Stepwise replacements in an antibody Fv modelled against a helix-turn-helix transcriptional regulator

The target was a helix-turn-helix transcriptional regulator from Rhodobacterales, possibly a single domain of it.

Target sequence: MGKNEQPLTEAIADCALISERELAMRWRCTTRTLQRWRAEDYGPHFLRLGGSIRYRLSDIVEYENRHRASPVSR

Starting Fv, numbered sequentially along each chain: VH: QVQLQQSGAELVRPGASVTLSCKASGYTYDDYAIHWVKQTPVHGLEWIGTIIMIFGSAAYNQKFKGKAILTAGKSSSTAYMELRSLTSEDSAVYYCTGPEDGEYYWGQGTLVTVSA VL: DVVMTQTPLSLPVSLGDQASISCRSSQSIVGSGGDTFLHWYLQKPGQSPNLLIYKVSNRASGVPDRFSGSGSGTDFTLKISRVEAEDLGVYFCSQRNQGEITFGGGTKLEIK

In silico complex, binder last:
């Protein structure tokens, strides 16, 4: 992979907006889960463009970095 | 209707750890989050952290990183908070709270007293 | 960090009075979807906090219409049009932004 991968990746992320369905696929959850989280302001920043919900990849990654997994207790 | 039932009062010695629980019932879906809140007379209400039940993932107030560890028992619908290396400053009432359909529900609170 | 400042810290009233409680944020708390997650709670002695108002102005289920919330941006107000004995206690505002929660310092509503 080239040494310019980071600048190109960031440029693609700035131009490419992730759909609600694509984020649900990334996190292996439903779009209904994402809708409920937006209603409670829990989840990454999002954009409303012409009635559609879109996410910047950079906002998704920032959210993921702030939310790490904890050991599950039974 | 949502109910959050917390574990009972704890009397513990400095340097020990304690685990508090919050059992949730009445949620329509399993993707809810549980928030933990500390209450003292000096600092009022302070958010400790939030756990997402289905993922078991948690985000923390920086002040409480290293003090509190949040976990989830998904099959038991129970959120847990471990408080480590207890000092007198950890003496407080601890609440769990969370939303359902725009409403916020609170547990009854758990009193933790740290005494030599 | 968002700081929530409540005033007054203590609000003595006579029953039947109007009461007004202010909550001010150190920065705008409007979320990315345009909602403002500013909530008001009442904590009666010996009880946990109970929700009164959510998202600035919406009364929670079972809350009397003598309670009203208003405001925008950084300035928010809870009003009680006619104080009753059951309204006494400590009122808190809270905000949530990007998953982080902060609370106001509280306002004690008490009898003169």

Nothing was tested at the bench; all structures and effects on binding were computed.

The first step was heavy S57A, in CDR-H2, where the serine had only grazed the target stretch from His67 to Ser70. Checked in silico, it looked like an upgrade and became the parent sequence. Heavy Ala57 packed against target His67, which suggested that a small nonpolar group suited this spot better than a hydroxyl with no hydrogen-bond partner.

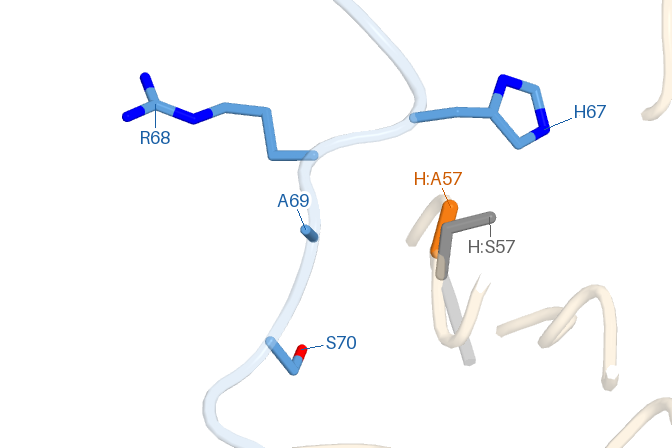
Heavy S57A beside target His67, Arg68, Ala69 and Ser70, with the old side chain in gray, the new one in orange and target residues in blue. Throughout, dashed lines are the polar contacts of just the one model drawn; the text follows the consensus of the predictions, so the two can differ.

Step 2 combined heavy D31H and light N97L. Heavy Asp31, in CDR-H1, had formed a salt bridge with target Arg36, packed and hydrogen-bonded with Thr33, and bonded through its backbone to Trp37. Light Asn97, in CDR-L3, had brushed target Asp41. In comparison to the parent sequence, the variant showed a large loss of predicted affinity and was dropped. No reliable pose emerged. Removing the negative charge opposite target Arg36 was a plausible cause, although the leucine may have contributed.

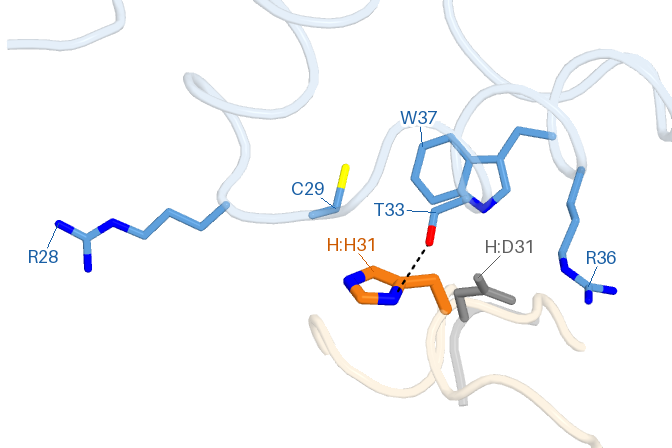
Heavy D31H with target Arg28, Cys29, Thr33, Arg36 and Trp37.

Step 3 paired heavy Y29G with light G33N, both in CDR1 loops. The tyrosine had rested against target Arg36, and the glycine had lain at the fringe of target Phe46 and Arg48. The pair was predicted to be detrimental to binding and was not kept. The model could not place this variant with confidence. Losing the ring against the arginine, or losing glycine's flexibility in the light loop, could each have been responsible.

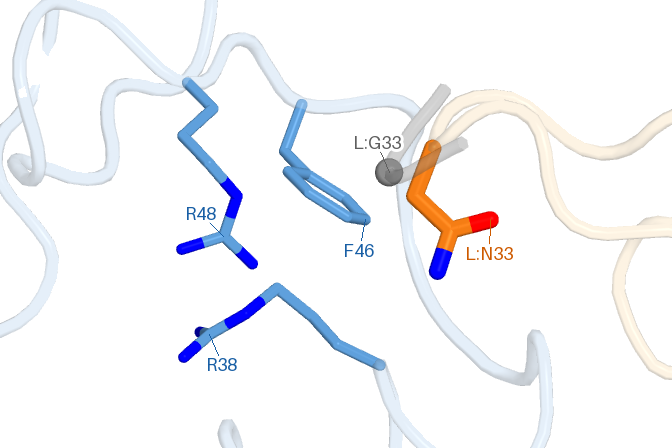
Light G33N with target Arg38, Phe46 and Arg48.

Step 4 introduced heavy G102H and light G99H into the CDR3 loops, where the glycines had scarcely reached target Glu40 and Asp41, respectively. In silico this looked like a wash, and the parent sequence stayed. Heavy His102 made a backbone hydrogen bond to target Glu40, while light His99 packed and hydrogen-bonded with target Arg66. Both sites apparently had room for a ring, but the added contacts brought no net benefit.

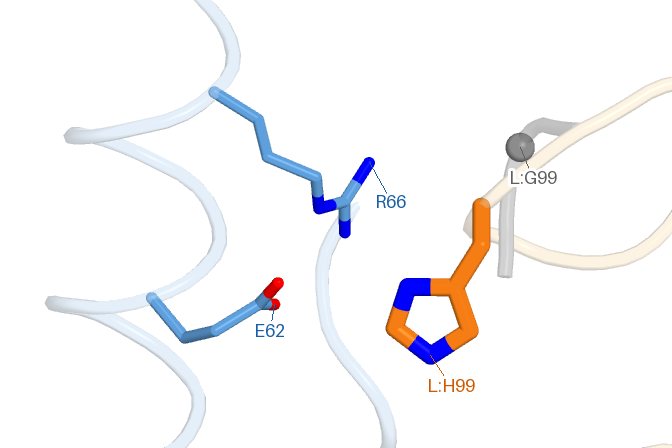
Light G99H near target Glu62 and Arg66, with the old binder superimposed on the new pose.

Step 5 made heavy Y29F/F55H. Heavy Tyr29 had lain on target Arg36, and heavy Phe55, in CDR-H2, on target Trp37. Relative to the parent sequence, modelled affinity fell sharply, and the variant was discarded. It gave no trustworthy pose. A smaller, more polar histidine may have been a poor partner for the tryptophan, but the effect of removing the tyrosine hydroxyl could not be separated out.

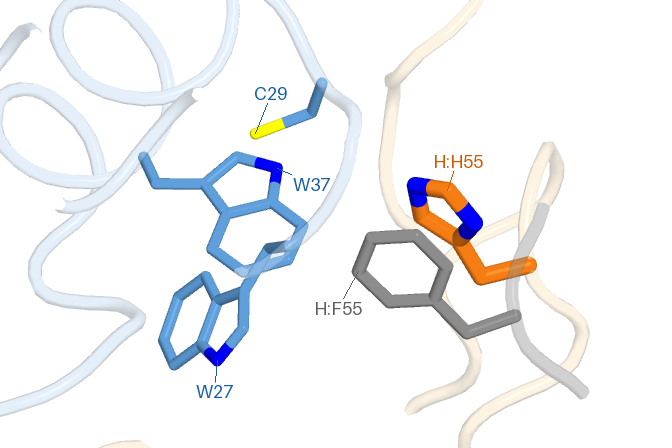
Heavy F55H with target Trp27, Cys29 and Trp37.

Step 6 joined heavy A58P and light S32A. Heavy Ala58 had shared a backbone-to-backbone hydrogen bond with target Arg68. Light Ser32 had packed on target His45 and Phe46 and bonded to the backbone of the latter. The replacements were judged likely to harm binding and were set aside. Heavy Pro58 leaned on target Ala69, light Ala32 retained only the packing on Phe46, and heavy Asp31 gained packing on Trp37. Both original hydrogen bonds were gone, a probable cost, since proline has no amide hydrogen and alanine no hydroxyl.

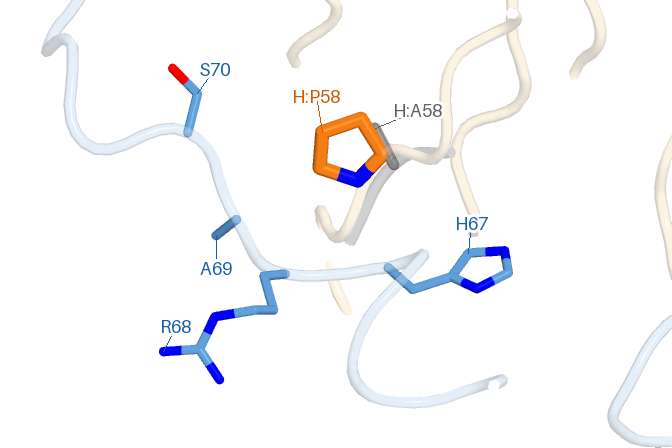
Heavy A58P alongside target His67, Arg68, Ala69 and Ser70.

Step 7 tested heavy D31E with light N97D, changing the aspartate that engaged target Thr33, Arg36 and Trp37 and the asparagine at the edge of target Asp41. The computed result was a downgrade, so neither was adopted. The pose was uncertain. Glutamate preserved the charge but may have been too long to serve target Thr33 and Arg36 together; the new light-chain acid near target Asp41 was another possible cause.

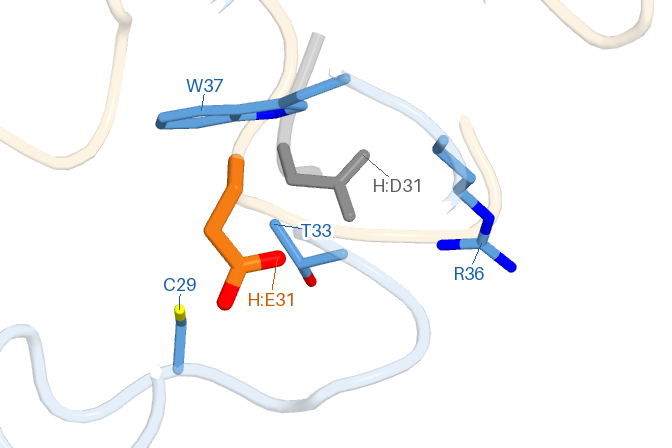
Heavy D31E with target Cys29, Thr33, Arg36 and Trp37.

Step 8 was heavy A33P alone, at a CDR-H1 alanine that had packed on target Tyr42. Compared with the parent sequence, predicted affinity was essentially unchanged, and the replacement was not taken up. Proline kept the contact, so its compact ring seemed to fit. Elsewhere, light Ser32 lost its packing on target His45 and its bond to Phe46, and light Gln98 lost a backbone bond to target Arg66, without evident penalty.

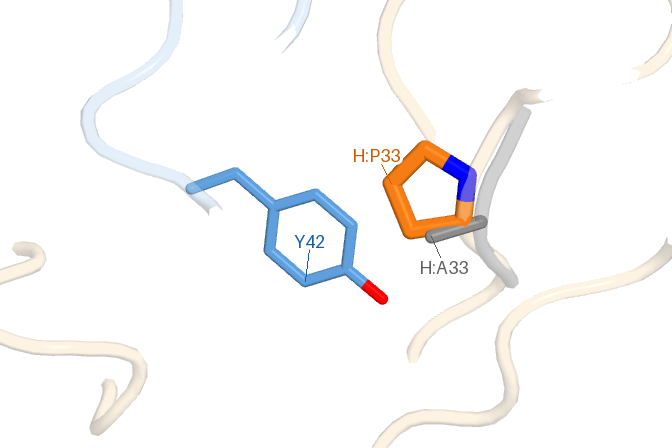
Heavy A33P against target Tyr42.

Step 9 combined heavy D31L and light F37L. The aspartate had been paired with target Arg36 and Thr33, and the CDR-L1 phenylalanine had covered target Ala39, Glu40 and Asp41. The combination was expected to be strongly detrimental and was rejected. No dependable complex was obtained. Leucine could supply neither the salt bridge of one residue nor the broad flat face of the other, and either loss may have mattered.

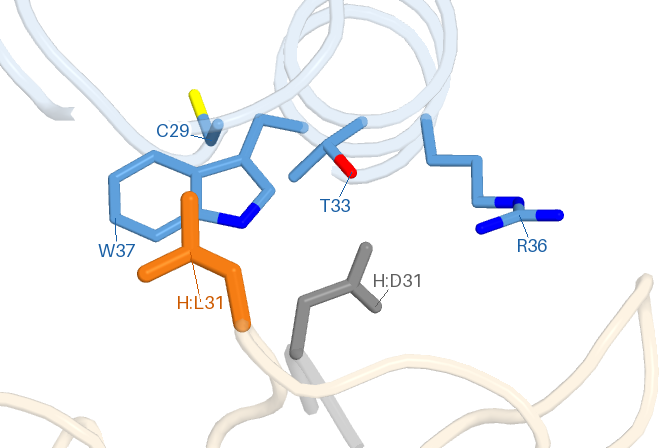
Heavy D31L with target Cys29, Thr33, Arg36 and Trp37.

Step 10 made light R96Y in CDR-L3, where the arginine had bonded to the backbone of target Glu40 and packed on Tyr42. When modelled, it came out about even, and the parent sequence was retained. Light Tyr96 made only glancing contact with target Asp41, implying that the arginine's interactions were dispensable in this background.

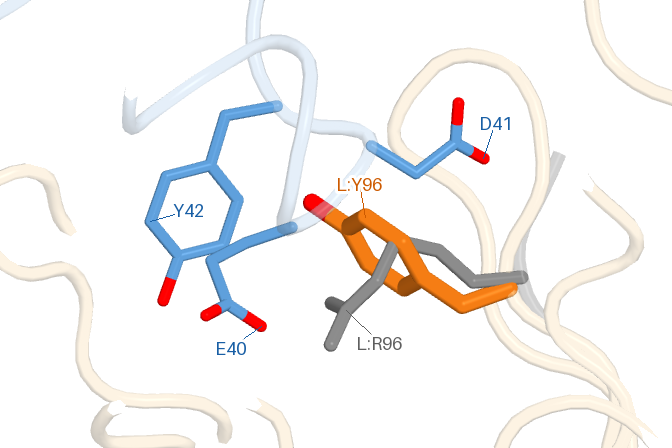
Light R96Y with target Glu40, Asp41 and Tyr42.

Step 11 added heavy Y29W to light R96Y, replacing both the ring on target Arg36 and the arginine beside target Glu40 and Tyr42. Against the parent sequence, this variant showed lower predicted affinity and was abandoned. Heavy Trp29 still packed on target Arg36, light Tyr96 again skimmed Asp41, and light Ser32 lost its bond to Phe46. Because light R96Y alone had been neutral, the bulkier tryptophan was the likelier cause, though the contacts did not clearly show why.

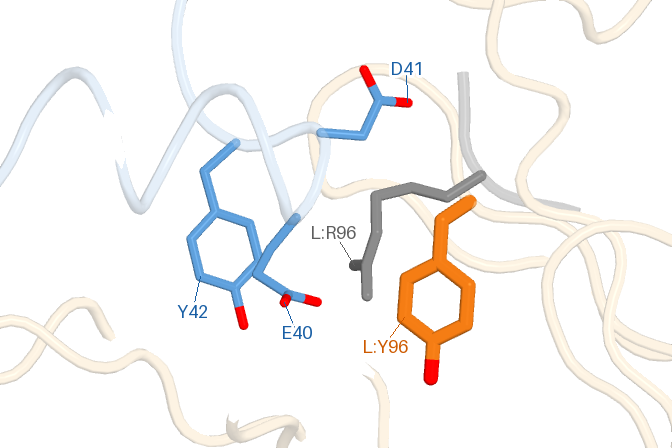
Light R96Y, as modelled in step 11, with target Glu40, Asp41 and Tyr42.

Step 12 introduced heavy A33T/A57E, at the alanines touching target Tyr42 and His67, respectively. The pair was predicted to weaken binding and was not carried forward. No convincing pose was found. Each replacement put a larger, more polar group against a target ring, and either may have disturbed the close fit.

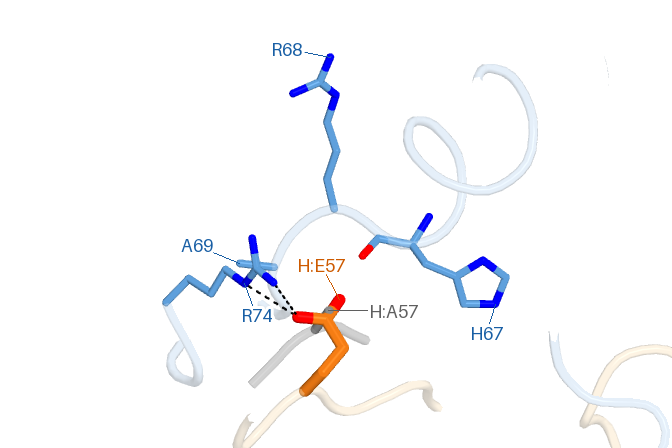
Heavy A57E with target His67, Arg68, Ala69 and Arg74.

Step 13 was heavy F55Y alone, at the phenylalanine lying on target Trp37. In silico it looked like a downgrade, and phenylalanine was kept. The variant could not be positioned reliably. As only a hydroxyl had been added, the site appeared intolerant of extra polarity or length, the former consistent with the histidine variant of step 5.

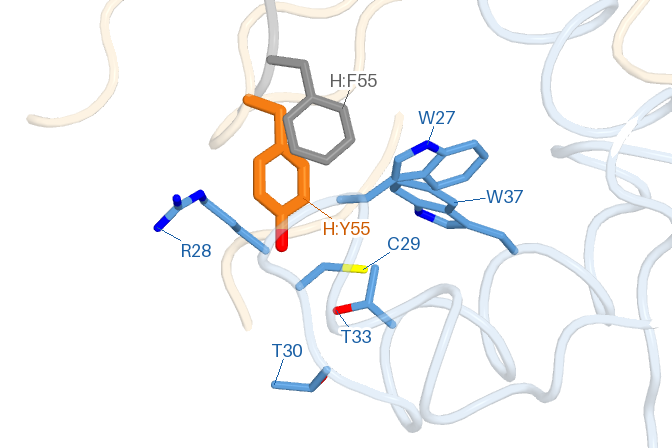
Heavy F55Y among target Trp27, Arg28, Cys29, Thr30, Thr33 and Trp37.

Step 14 paired heavy I52L with light N97D. The CDR-H2 isoleucine had packed on target Trp37, and the asparagine had made marginal contact with target Asp41. In comparison to the parent sequence, predicted affinity rose, and both replacements were carried forward. Heavy Leu52 reached target Tyr63 and His67 as well as Trp37, while heavy Ile54 gained packing on Trp37 and heavy Phe55 on Trp27. Light Asp97 hydrogen-bonded to target His45 despite sitting near the like charge of Asp41. Light Gln98 gained a backbone-to-backbone bond with target Asp41 and lost its bond to Arg66. Better filling of the aromatic patch and the new histidine bond were both plausible contributors. The tolerance of light Asp97 here also pointed to heavy Glu31 as the likelier problem in step 7.

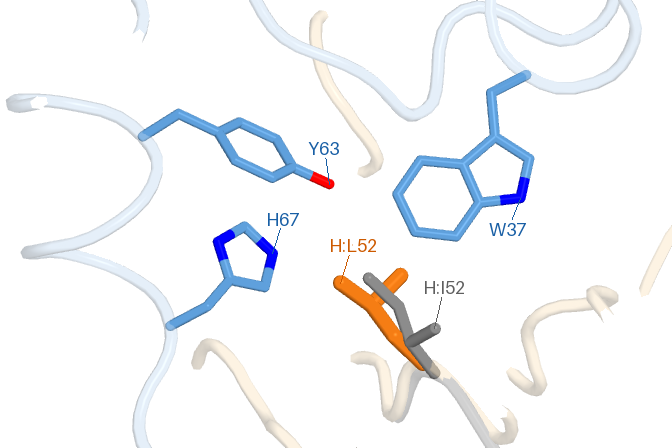
Heavy I52L with target Trp37, Tyr63 and His67.

Step 15 made heavy A33P/P99V. The alanine had packed on target Tyr42, and the CDR-H3 proline on target Glu40 and Tyr42. The pair was predicted to benefit binding and became the parent sequence. Both new residues kept those contacts, and heavy Tyr104 gained a hydrogen bond to target Glu40. Valine may have freed the loop to form that bond. Heavy A33P had been neutral alone, but in an earlier background, so a joint effect remained possible.

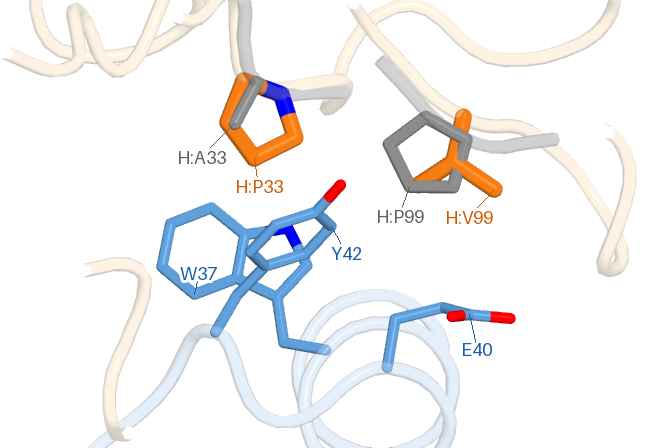
Heavy P99V and A33P with target Trp37, Glu40 and Tyr42.

The best design carried heavy A33P/I52L/S57A/P99V and light N97D. It was predicted to bind far better than the starting Fv, with moderate confidence in the modelled interface.

Final Fv: VH: QVQLQQSGAELVRPGASVTLSCKASGYTYDDYPIHWVKQTPVHGLEWIGTILMIFGAAAYNQKFKGKAILTAGKSSSTAYMELRSLTSEDSAVYYCTGVEDGEYYWGQGTLVTVSA VL: DVVMTQTPLSLPVSLGDQASISCRSSQSIVGSGGDTFLHWYLQKPGQSPNLLIYKVSNRASGVPDRFSGSGSGTDFTLKISRVEAEDLGVYFCSQRDQGEITFGGGTKLEIK

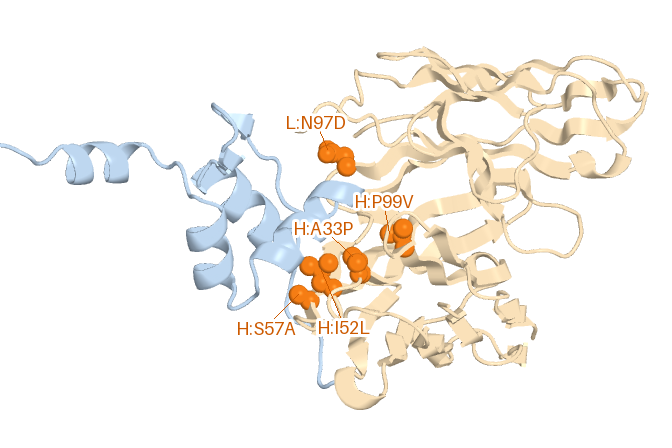
The whole final complex, with the target in pale blue, the binder in pale orange and side chains that differ from the start as orange spheres.

Overall, the predictions favored nonpolar side chains against the target's aromatic residues: leucine at heavy 52 and phenylalanine at heavy 55 around Trp37, alanine at heavy 57 against His67, and proline at heavy 33 with valine at heavy 99 against Tyr42. At target Arg36 they favored keeping heavy Asp31 and Tyr29, since every variant altering either fared worse, though always with a second replacement present. The preferred design also retained the backbone bond from heavy Ala58 to target Arg68, light Phe37 over target Ala39 to Asp41, and polar groups at light 32, 97 and 98 around target His45 and Phe46. Light 96, light 99 and heavy 102 accepted rings without predicted gain. The models argued most directly against a hydroxyl on the ring at heavy 55 and, more tentatively, against histidine there, changing the length or charge of heavy Asp31, larger polar residues at heavy 33 or 57, and removing the hydrogen bonds at heavy 58 or light 32.